Our starting design is an antibody Fv, modelled against the RNA-binding protein KhpA from unclassified Candidatus Dependentiae. It lays its heavy CDR-H3 loop along a strand of the target, with CDR-H2 on one side and the light chain loops on the other. Every structure and binding outcome here comes from prediction, and none has been measured.

The target sequence, possibly one domain of the protein: MIKDLVEYTIKKIVEEPEKVSVIETQEGKRIVLEVRVASVDVGKVIGKEGRTIKALRNMVSALSEKDSEFLLDVVEAK

The starting design: VH: EVHLLESGGNLVQPGGSLRLSCAASGFTFSSYGMSWVRQAPGKGLEWVSGVDSSGSYTDYADAVKGRFTITRDNSKNTLYLQMNSLRAEDTAIYYCAKSSRRTPVFGFDSWGQGTLVTVSS VL: DIQMTQSPSSLSASVGDRVTITCQASQDINKQLAWYQQKPGKAPELRIYDATRLQTGVPSRFSGSGSGTDFTFTISSLQPEDIATYYCQQNDLLPLTFGPGTKVDIK

Modelled complex:
């Protein structure tokens, strides 16, 4: 599943992988992947100038079916 | 209905400081990223700074790095911009803008009406 | 930084005309592009997000298209209330950057 690949990838780039989870929800035709990470790791997922989150969006897009619409967002885990 | 109300714009001398506030209502403030966007008189829009929904990630345009600090207080539903070492080129209307999602890397689906900052001798 | 350009810088058209505005990014931004309308003396308002999606409450005469570096915003039948400056904005990389704007007037 795309969700599981995103979760695996995030766990490899963050300081606190045990706090990583990816929640998938449906919003109309869109699938929202909410990446939850520790506070210290929010900036790592976004990356300098947003380059990391852009790379993640590109990976999801490349793995998606042509008609699929994914949105990737990042939040601090509670 | 989403409502954003900026305040704190004023006339200041170069080298001075101002603190802008943006009071938010009509949505769960703590669920969305926020930004400041400015517009010099007769000019286009310029992104100034953004903060994620938690306040843990911030970023700034190069022109303001080291001089401006964005913060948010989710308990008061308020976004702030501390502006130090103000320059004439900082003269603009400053808008509070709500991101459509939790990080400031999305478009802005709601805007306040702006507050005017004038930096002049 | 991603540079955004717009064409034309201004235009005048008659009520009912089709209006087309283009926007170019200095690099591939996929569909990470928004269009804003700013009426004189007012704050900007979101019209199109994700290059092609109409914001809730926006009239269907507005549309967006494109992907990559070349994007188009269209008003299918210009109305008097559409007098405004229109800005594109990329949200692919930080800093977020806007195009210089296109001023739309009625003849």
């Amino acid at each position: 599943m795309i969700k599981d690949l995103v979760e695996y990838t995030i766990k490899k780039i963050v300081e606190e992988p045990e706090k990583v989870s990816v929640i998938e929800t449906q919003e109309g035709k869109r699938i929202v992947l909410e990446v939850r990470v520790a506070s210290v790791d929010v900036g790592k997922v976004i990356g300098k100038e947003g380059r990391t989150i852009k790379a993640l969006r590109n990976m999801v897009s490349a793995l998606s079916e042509k008609d699929s619409e994914f949105l990737l967002d990042v939040v601090e885990a509670k | 209905e989403v409502h954003l109300l900026e305040s704190g714009g004023n006339l200041v001398q170069p080298g001075g400081s101002l603190r802008l506030s943006c009071a938010a209502s009509g949505f769960t403030f703590s669920s969305y990223g926020m930004s400041w966007v400015r517009q010099a008189p007769g000019k286009g829009l310029e992104w100034v700074s953004g903060v994620d929904s938690s306040g843990s990630y911030t970023d700034y345009a190069d022109a303001v790095k080291g001089r401006f600090t964005i913060t948010r207080d989710n308990s008061k539903n308020t976004l702030y911009l501390q502006m130090n070492s103000l320059r004439a080129e900082d003269t603009a209307i400053y808008y509070c803008a709500k991101s459509s999602r939790r990080t400031p890397v999305f478009g802005f689906d709601s805007w306040g009406q702006g507050t005017l900052v004038t930096v002049s001798s | 930084d991603i540079q955004m350009t717009q064409s034309p810088s201004s235009l005048s058209a008659s009520v009912g005309d089709r209006v087309t505005i283009t926007c170019q990014a200095s690099q591939d931004i996929n569909k990470q592009l928004a269009w804003y309308q700013q009426k004189p003396g007012k704050a900007p308002e979101l019209r199109i997000y994700d290059a092609t999606r109409l914001q809730t409450g926006v009239p269907s005469r507005f549309s967006g298209s494109g992907s990559g570096t070349d994007f188009t915003f269209t008003i299918s039948s210009l109305q008097p209330e559409d007098i405004a400056t229109y800005y594109c904005q990329q949200n692919d990389l930080l800093p977020l950057t806007f195009g210089p704007g296109t001023k739309v007037d009625i003849k």

Numbering runs sequentially along each chain and follows no antibody scheme. Binder residues are labelled heavy or light, and all others belong to the target. CDR-H3 meets the strand from Leu71 to Val75, CDR-H2 covers the helix bearing Gly43 and Ile46, and the light chain faces charged residues such as Arg30, Lys54 and Arg57. We compare each mutant with the baseline, the best design so far.

We begin in CDR-L3, with arginine in place of light Leu94. The leucine rests against Glu49, and their backbones share a hydrogen bond. In silico, this edit should lower affinity for the target. Arginine keeps both interactions but forms no salt bridge with the glutamate, while light Arg53 loses its packing against Arg30. These contacts offer no clear explanation.

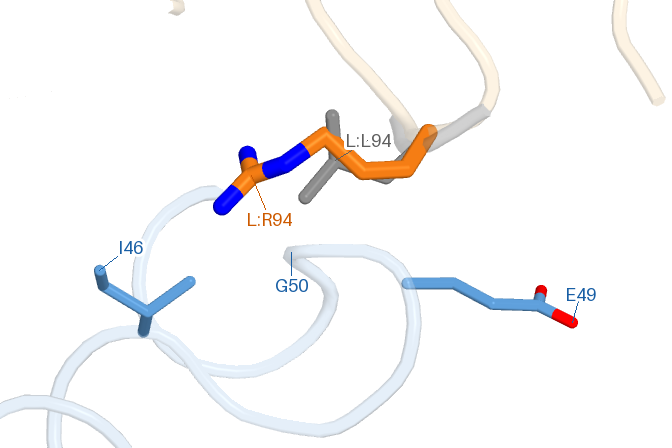
Arginine in place of light Leu94 near Ile46, Glu49 and Gly50, with the old side chain gray, the new one orange and target residues blue. In every panel, a dashed line is a polar contact in that particular model; the description keeps to bonds found in a majority of the models.

The next mutant has glycine in place of heavy Arg101 and aspartate in place of light Gln32. The arginine, in CDR-H3, forms a salt bridge with Glu27 and lies against Leu71 and Asp73, close to the like charge of Arg30. The glutamine, in CDR-L1, leans on Arg57. By prediction, the pair may render the binder far less potent than the baseline. Glycine only grazes Asp73, and aspartate finds no lasting partner. Heavy Val105 gains a backbone hydrogen bond to Arg57, but light Asp92 loses its own, and heavy Thr103 loses a hydrogen bond to Asp73. Either edit could be responsible.

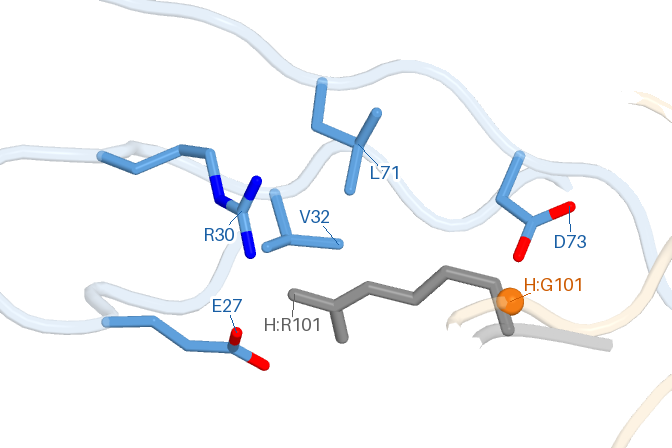
Glycine in place of heavy Arg101, with Glu27, Arg30, Val32, Leu71 and Asp73.

In CDR-H2 we try isoleucine in place of heavy Tyr57, whose ring lies on Gly43 and Ile46. In the model, this edit appears severely detrimental to binding. The mutant cannot be placed reliably on the target, so we have no new contacts to read. A glycine leaves a shallow patch on a helix, and a flat ring probably covers it better than a branched side chain.

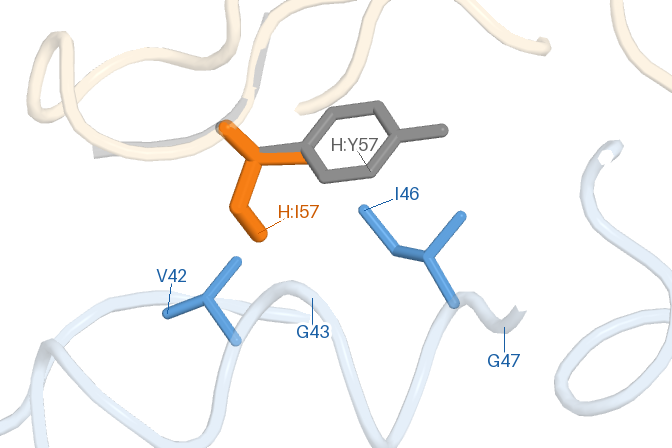
Isoleucine in place of heavy Tyr57, overlaid on the earlier design's pose, with Val42, Gly43, Ile46 and Gly47.

Now consider histidine in place of heavy Arg101, the residue that reaches Glu27, Leu71 and Asp73. Predicted binding after this edit is on par with that of the baseline. Histidine hydrogen-bonds to Glu27 and still lies against Leu71 and Asp73. In this setting, that bond and the retained packing seem enough to replace the salt bridge. The starting design remains our baseline.

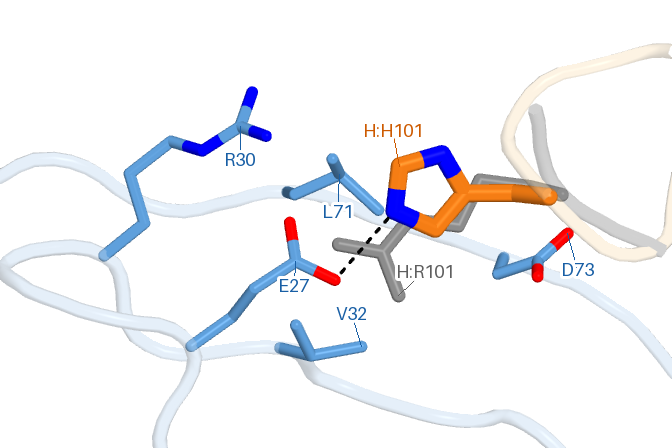
Histidine in place of heavy Arg101, with Glu27, Arg30, Val32, Leu71 and Asp73.

Further along CDR-H3 comes lysine in place of heavy Phe106, another residue that rests on Leu71 and Asp73. Scoring this edit suggests poorer predicted binding. Lysine just brushes Leu71 and does not pair with Asp73. Heavy Thr103 loses a hydrogen bond to that aspartate, though heavy Tyr57 gains one to the backbone of Gly47. The position likely needs a broad hydrophobic surface, which a slender, charged chain cannot supply.

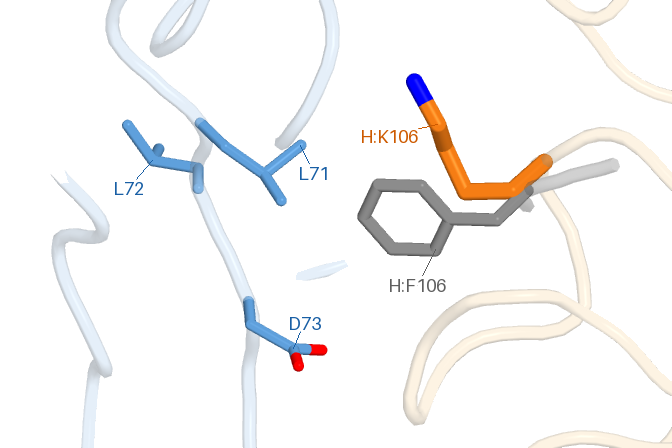
Lysine in place of heavy Phe106, with Leu71, Leu72 and Asp73.

We then combine lysine in place of heavy Thr103 with histidine in place of heavy Phe106. The threonine nestles against Ile46 and Val74 and hydrogen-bonds to Asp73, while the phenylalanine covers Leu71 and Asp73. In silico, these edits should sharply lower affinity. No dependable pose emerges. Lysine may be too long for the space between helix and strand, and histidine too polar for Leu71, but we cannot separate their effects.

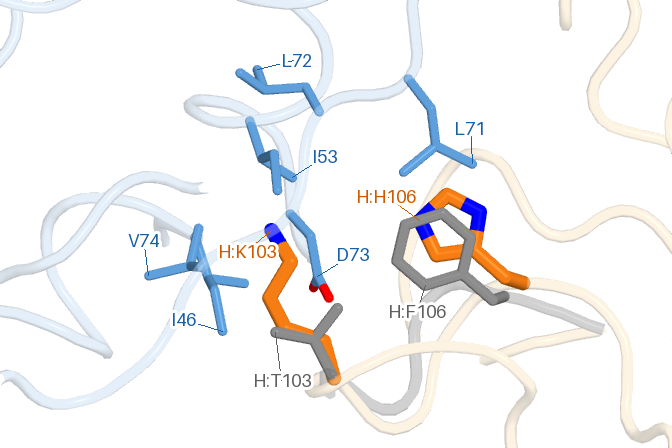
Lysine in place of heavy Thr103 and histidine in place of heavy Phe106, overlaid on the earlier design's pose, with Ile46, Ile53 and Leu71 through Val74.

Back in CDR-H2, we put leucine in place of heavy Ser53, which has no regular contact with the target. This edit may leave the modelled binder less potent than the baseline. Leucine only skims Val75 and Glu76. Heavy Arg102 gains a salt bridge with Asp73, but heavy Ser54 loses its packing on Glu76, and heavy Thr103 a hydrogen bond to Asp73. The added bulk seems to disturb its neighbours while burying little surface itself.

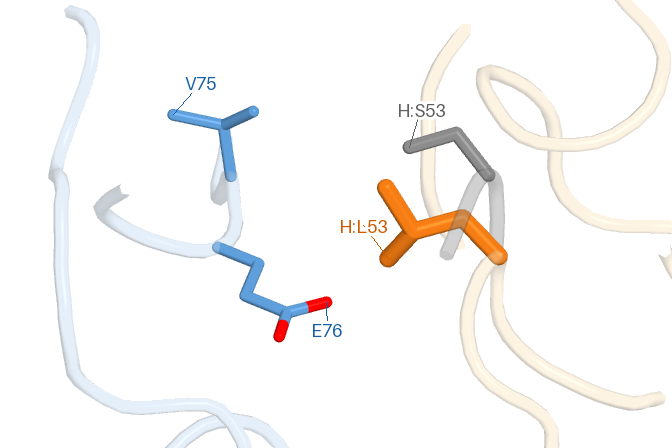
Leucine in place of heavy Ser53, with Val75 and Glu76.

Our next mutant carries glutamate in place of heavy Asp52 and phenylalanine in place of light Asn30. The aspartate, in CDR-H2, lightly touches Val42, and the asparagine, in CDR-L1, has no steady partner. Together, the edits appear detrimental to computed binding. Glutamate settles against Val42, while phenylalanine remains unengaged. Heavy Tyr57 gains a hydrogen bond to the Gly47 backbone, but light Arg53 loses its packing on Arg30, and light Asp92 its backbone bond to Arg57. Pressing a charge against valine could be costly, although neither edit is tested alone.

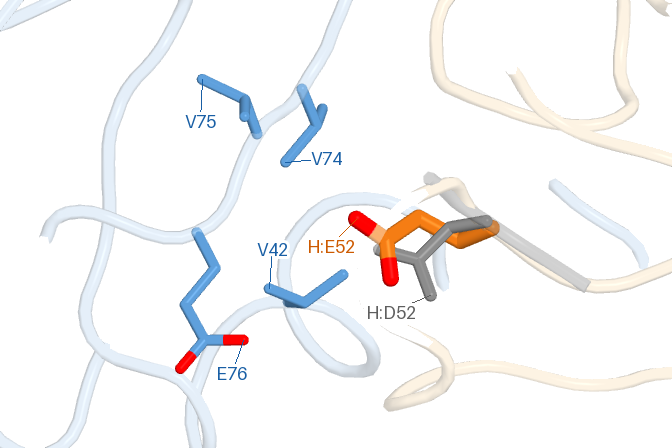
Glutamate in place of heavy Asp52, with Val42, Val74, Val75 and Glu76.

Now we take phenylalanine in place of heavy Tyr57, along with isoleucine in place of heavy Pro104. The tyrosine covers Gly43 and Ile46, and the proline, in CDR-H3, makes no sustained contact. Binding after these edits is predicted to be better than that of the baseline, so we carry both forward. Phenylalanine covers the same patch, evidently without needing a hydroxyl. Isoleucine stays clear of the target, but neighbouring heavy Val105 now packs against Ile53. Removing proline may let the loop settle differently, though the credit could belong to either edit.

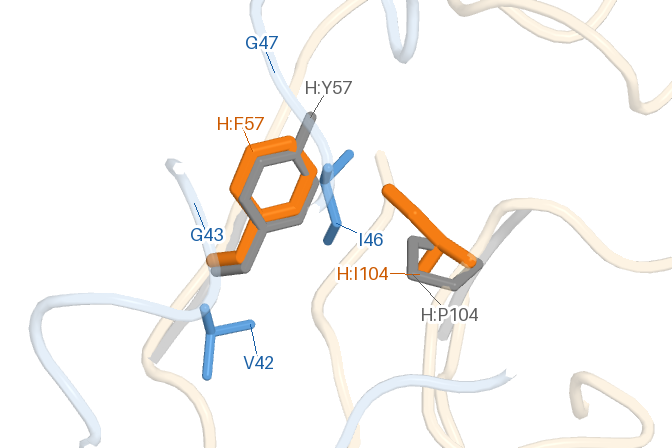
Phenylalanine in place of heavy Tyr57 and isoleucine in place of heavy Pro104, with Val42, Gly43, Ile46 and Gly47.

On this baseline, we try leucine in place of heavy Phe57 and arginine in place of light Asp50. The ring sits on Gly43 and Ile46, and the aspartate, in CDR-L2, forms a salt bridge with Arg30. Scoring the pair suggests much poorer binding in the model. The prediction settles on no trustworthy arrangement. Both edits are plausible causes, since one removes the ring again and the other turns an attraction to Arg30 into a likely repulsion.

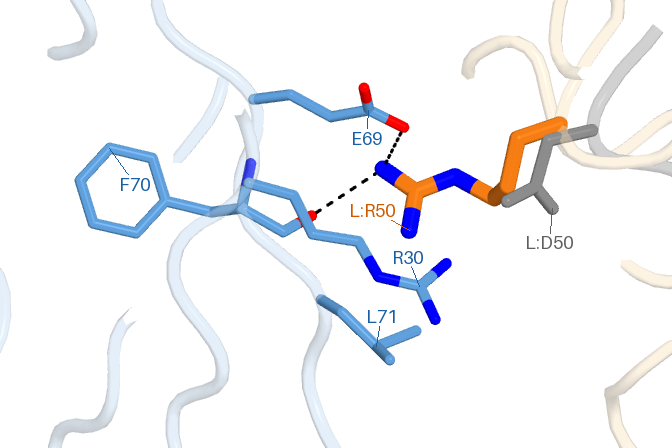
Arginine in place of light Asp50, with Arg30, Glu69, Phe70 and Leu71.

Next is tyrosine in place of heavy Arg102, in CDR-H3. The arginine forms a salt bridge with Glu34, lies over Asp73 and Val75, and makes a backbone hydrogen bond to Asp73. In silico, this edit should raise affinity, and the mutant becomes our baseline. Tyrosine keeps the backbone bond and rests against Glu34, Asp73 and Val75, while light Asn30 gains a hydrogen bond to Asn58. A ring spread across these strands is apparently worth more than the salt bridge, which water may weaken.

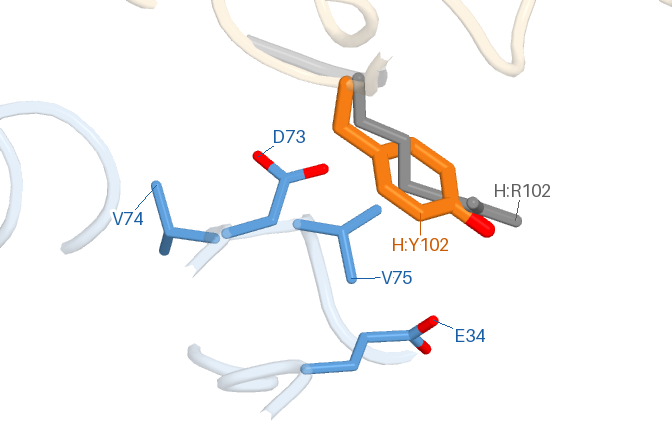
Tyrosine in place of heavy Arg102, with Glu34, Asp73, Val74 and Val75.

We return to glycine in place of heavy Arg101, this time alone. The arginine still pairs with Glu27 and touches Leu71, with Arg30 nearby. According to the model, this edit may render the binder less potent than the baseline. Glycine makes only a glancing contact with Asp73. Heavy Tyr102 and heavy Val105 gain hydrogen bonds to Glu34 and Arg57 respectively, but light Asp92 loses its salt bridge and backbone bond to Arg57. Removing the side chain probably both releases Glu27 and shifts the interface.

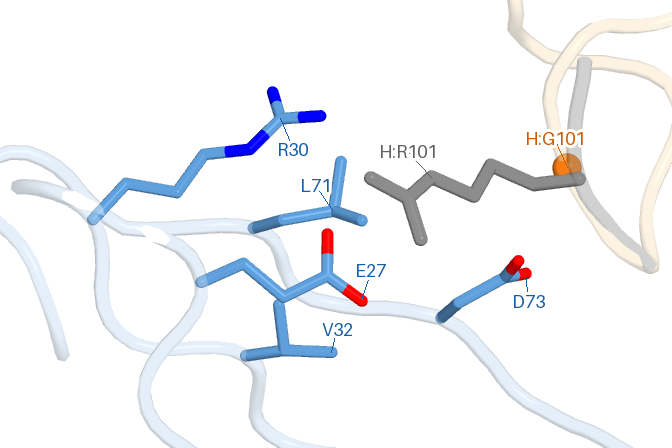
Glycine in place of heavy Arg101, with Glu27, Arg30, Val32, Leu71 and Asp73.

We also revisit histidine in place of heavy Arg101, again replacing the partner of Glu27 and Leu71. The edit appears detrimental to predicted binding. Histidine keeps the contact with Leu71, but this time makes no hydrogen bond to Glu27. That may explain why it matched arginine earlier and falls short here. The same edit can behave differently once its neighbours change.

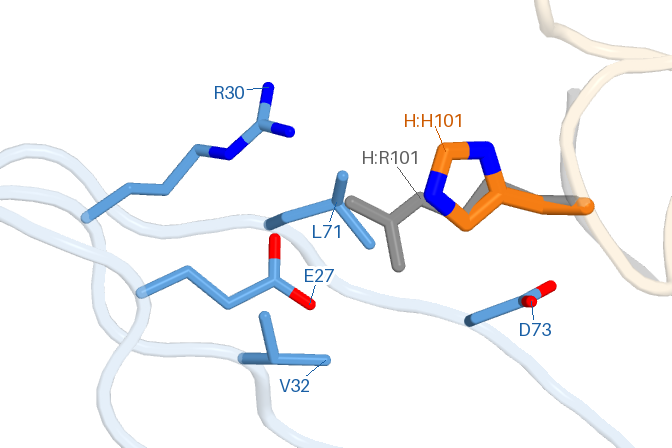
Histidine in place of heavy Arg101, with Glu27, Arg30, Val32, Leu71 and Asp73.

In CDR-H2, we put isoleucine in place of heavy Asp52, which only just reaches Val42. Computed binding after this edit is far worse than that of the baseline. Isoleucine does pack against Val42, but heavy Tyr102 and heavy Thr103 both lose backbone hydrogen bonds to Asp73. A branched, nonpolar side chain here may nudge CDR-H3 off the strand, costing more than the hydrophobic contact returns.

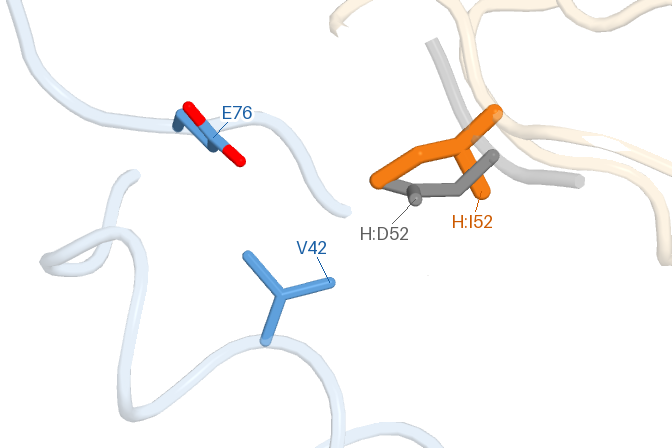
Isoleucine in place of heavy Asp52, with Val42 and Glu76.

Then we try histidine in place of heavy Asp52, starting from the same faint contact with Val42. Scoring this edit suggests better predicted binding, and we keep it. Histidine rests on Val42 and hydrogen-bonds to the backbone of Val74. Heavy Thr103 also bonds to that backbone, and heavy Ser56 to the backbone of Ser39, though heavy Tyr102 loses its packing on Glu34. Glutamate and isoleucine reached Val42 too, so the advantage probably lies in a ring that can both pack and hydrogen-bond.

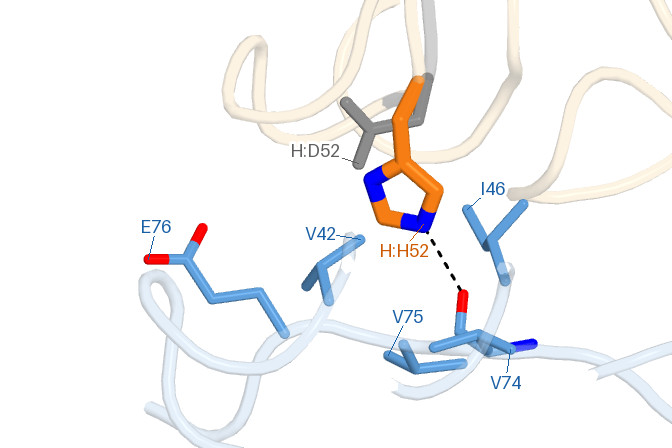
Histidine in place of heavy Asp52, with Val42, Ile46, Val74, Val75 and Glu76.

That mutant is the best design overall, with a confidently modelled interface and far better predicted binding than the start. It carries heavy His52, Phe57, Tyr102 and Ile104, and its light chain is unchanged.

The final design: VH: EVHLLESGGNLVQPGGSLRLSCAASGFTFSSYGMSWVRQAPGKGLEWVSGVHSSGSFTDYADAVKGRFTITRDNSKNTLYLQMNSLRAEDTAIYYCAKSSRYTIVFGFDSWGQGTLVTVSS VL: DIQMTQSPSSLSASVGDRVTITCQASQDINKQLAWYQQKPGKAPELRIYDATRLQTGVPSRFSGSGSGTDFTFTISSLQPEDIATYYCQQNDLLPLTFGPGTKVDIK

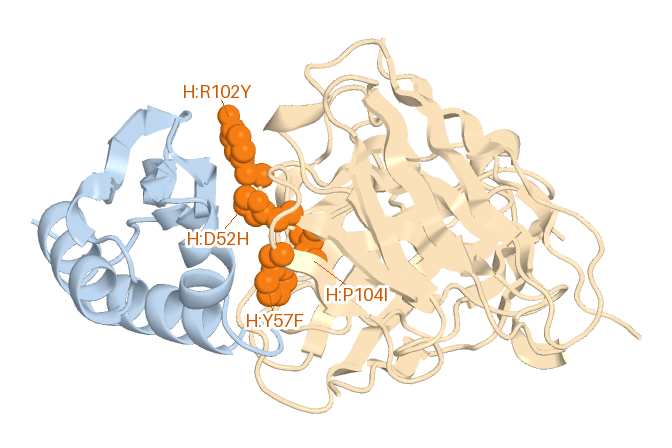
The whole final complex, with the target pale blue, the binder pale orange and side chains that differ from the start as orange spheres.

So what does this target want? The predictions favor a CDR-H3 held against the strand at Asp73 and Val74 by hydrogen bonds from heavy Tyr102 and heavy Thr103, with aromatic rings around it. That means tyrosine at heavy 102 over Val75, phenylalanine at heavy 106 over Leu71, a ring at heavy 57 over Gly43 and Ile46, and histidine at heavy 52 between Val42 and the Val74 backbone. At the edges, they favor keeping complementary charges, with heavy Arg101 facing Glu27, light Asp50 facing Arg30, and light Asp92 facing Lys54 and Arg57, although the light chain pairings are never tested alone.

The predictions argue against branched aliphatic side chains at heavy 52, 53 and 57, glycine at heavy 101, and lysine at heavy 106 or arginine at light 94 merely because an acid lies nearby. Above all, they favor added packing that preserves the hydrogen bonds to the target's strand.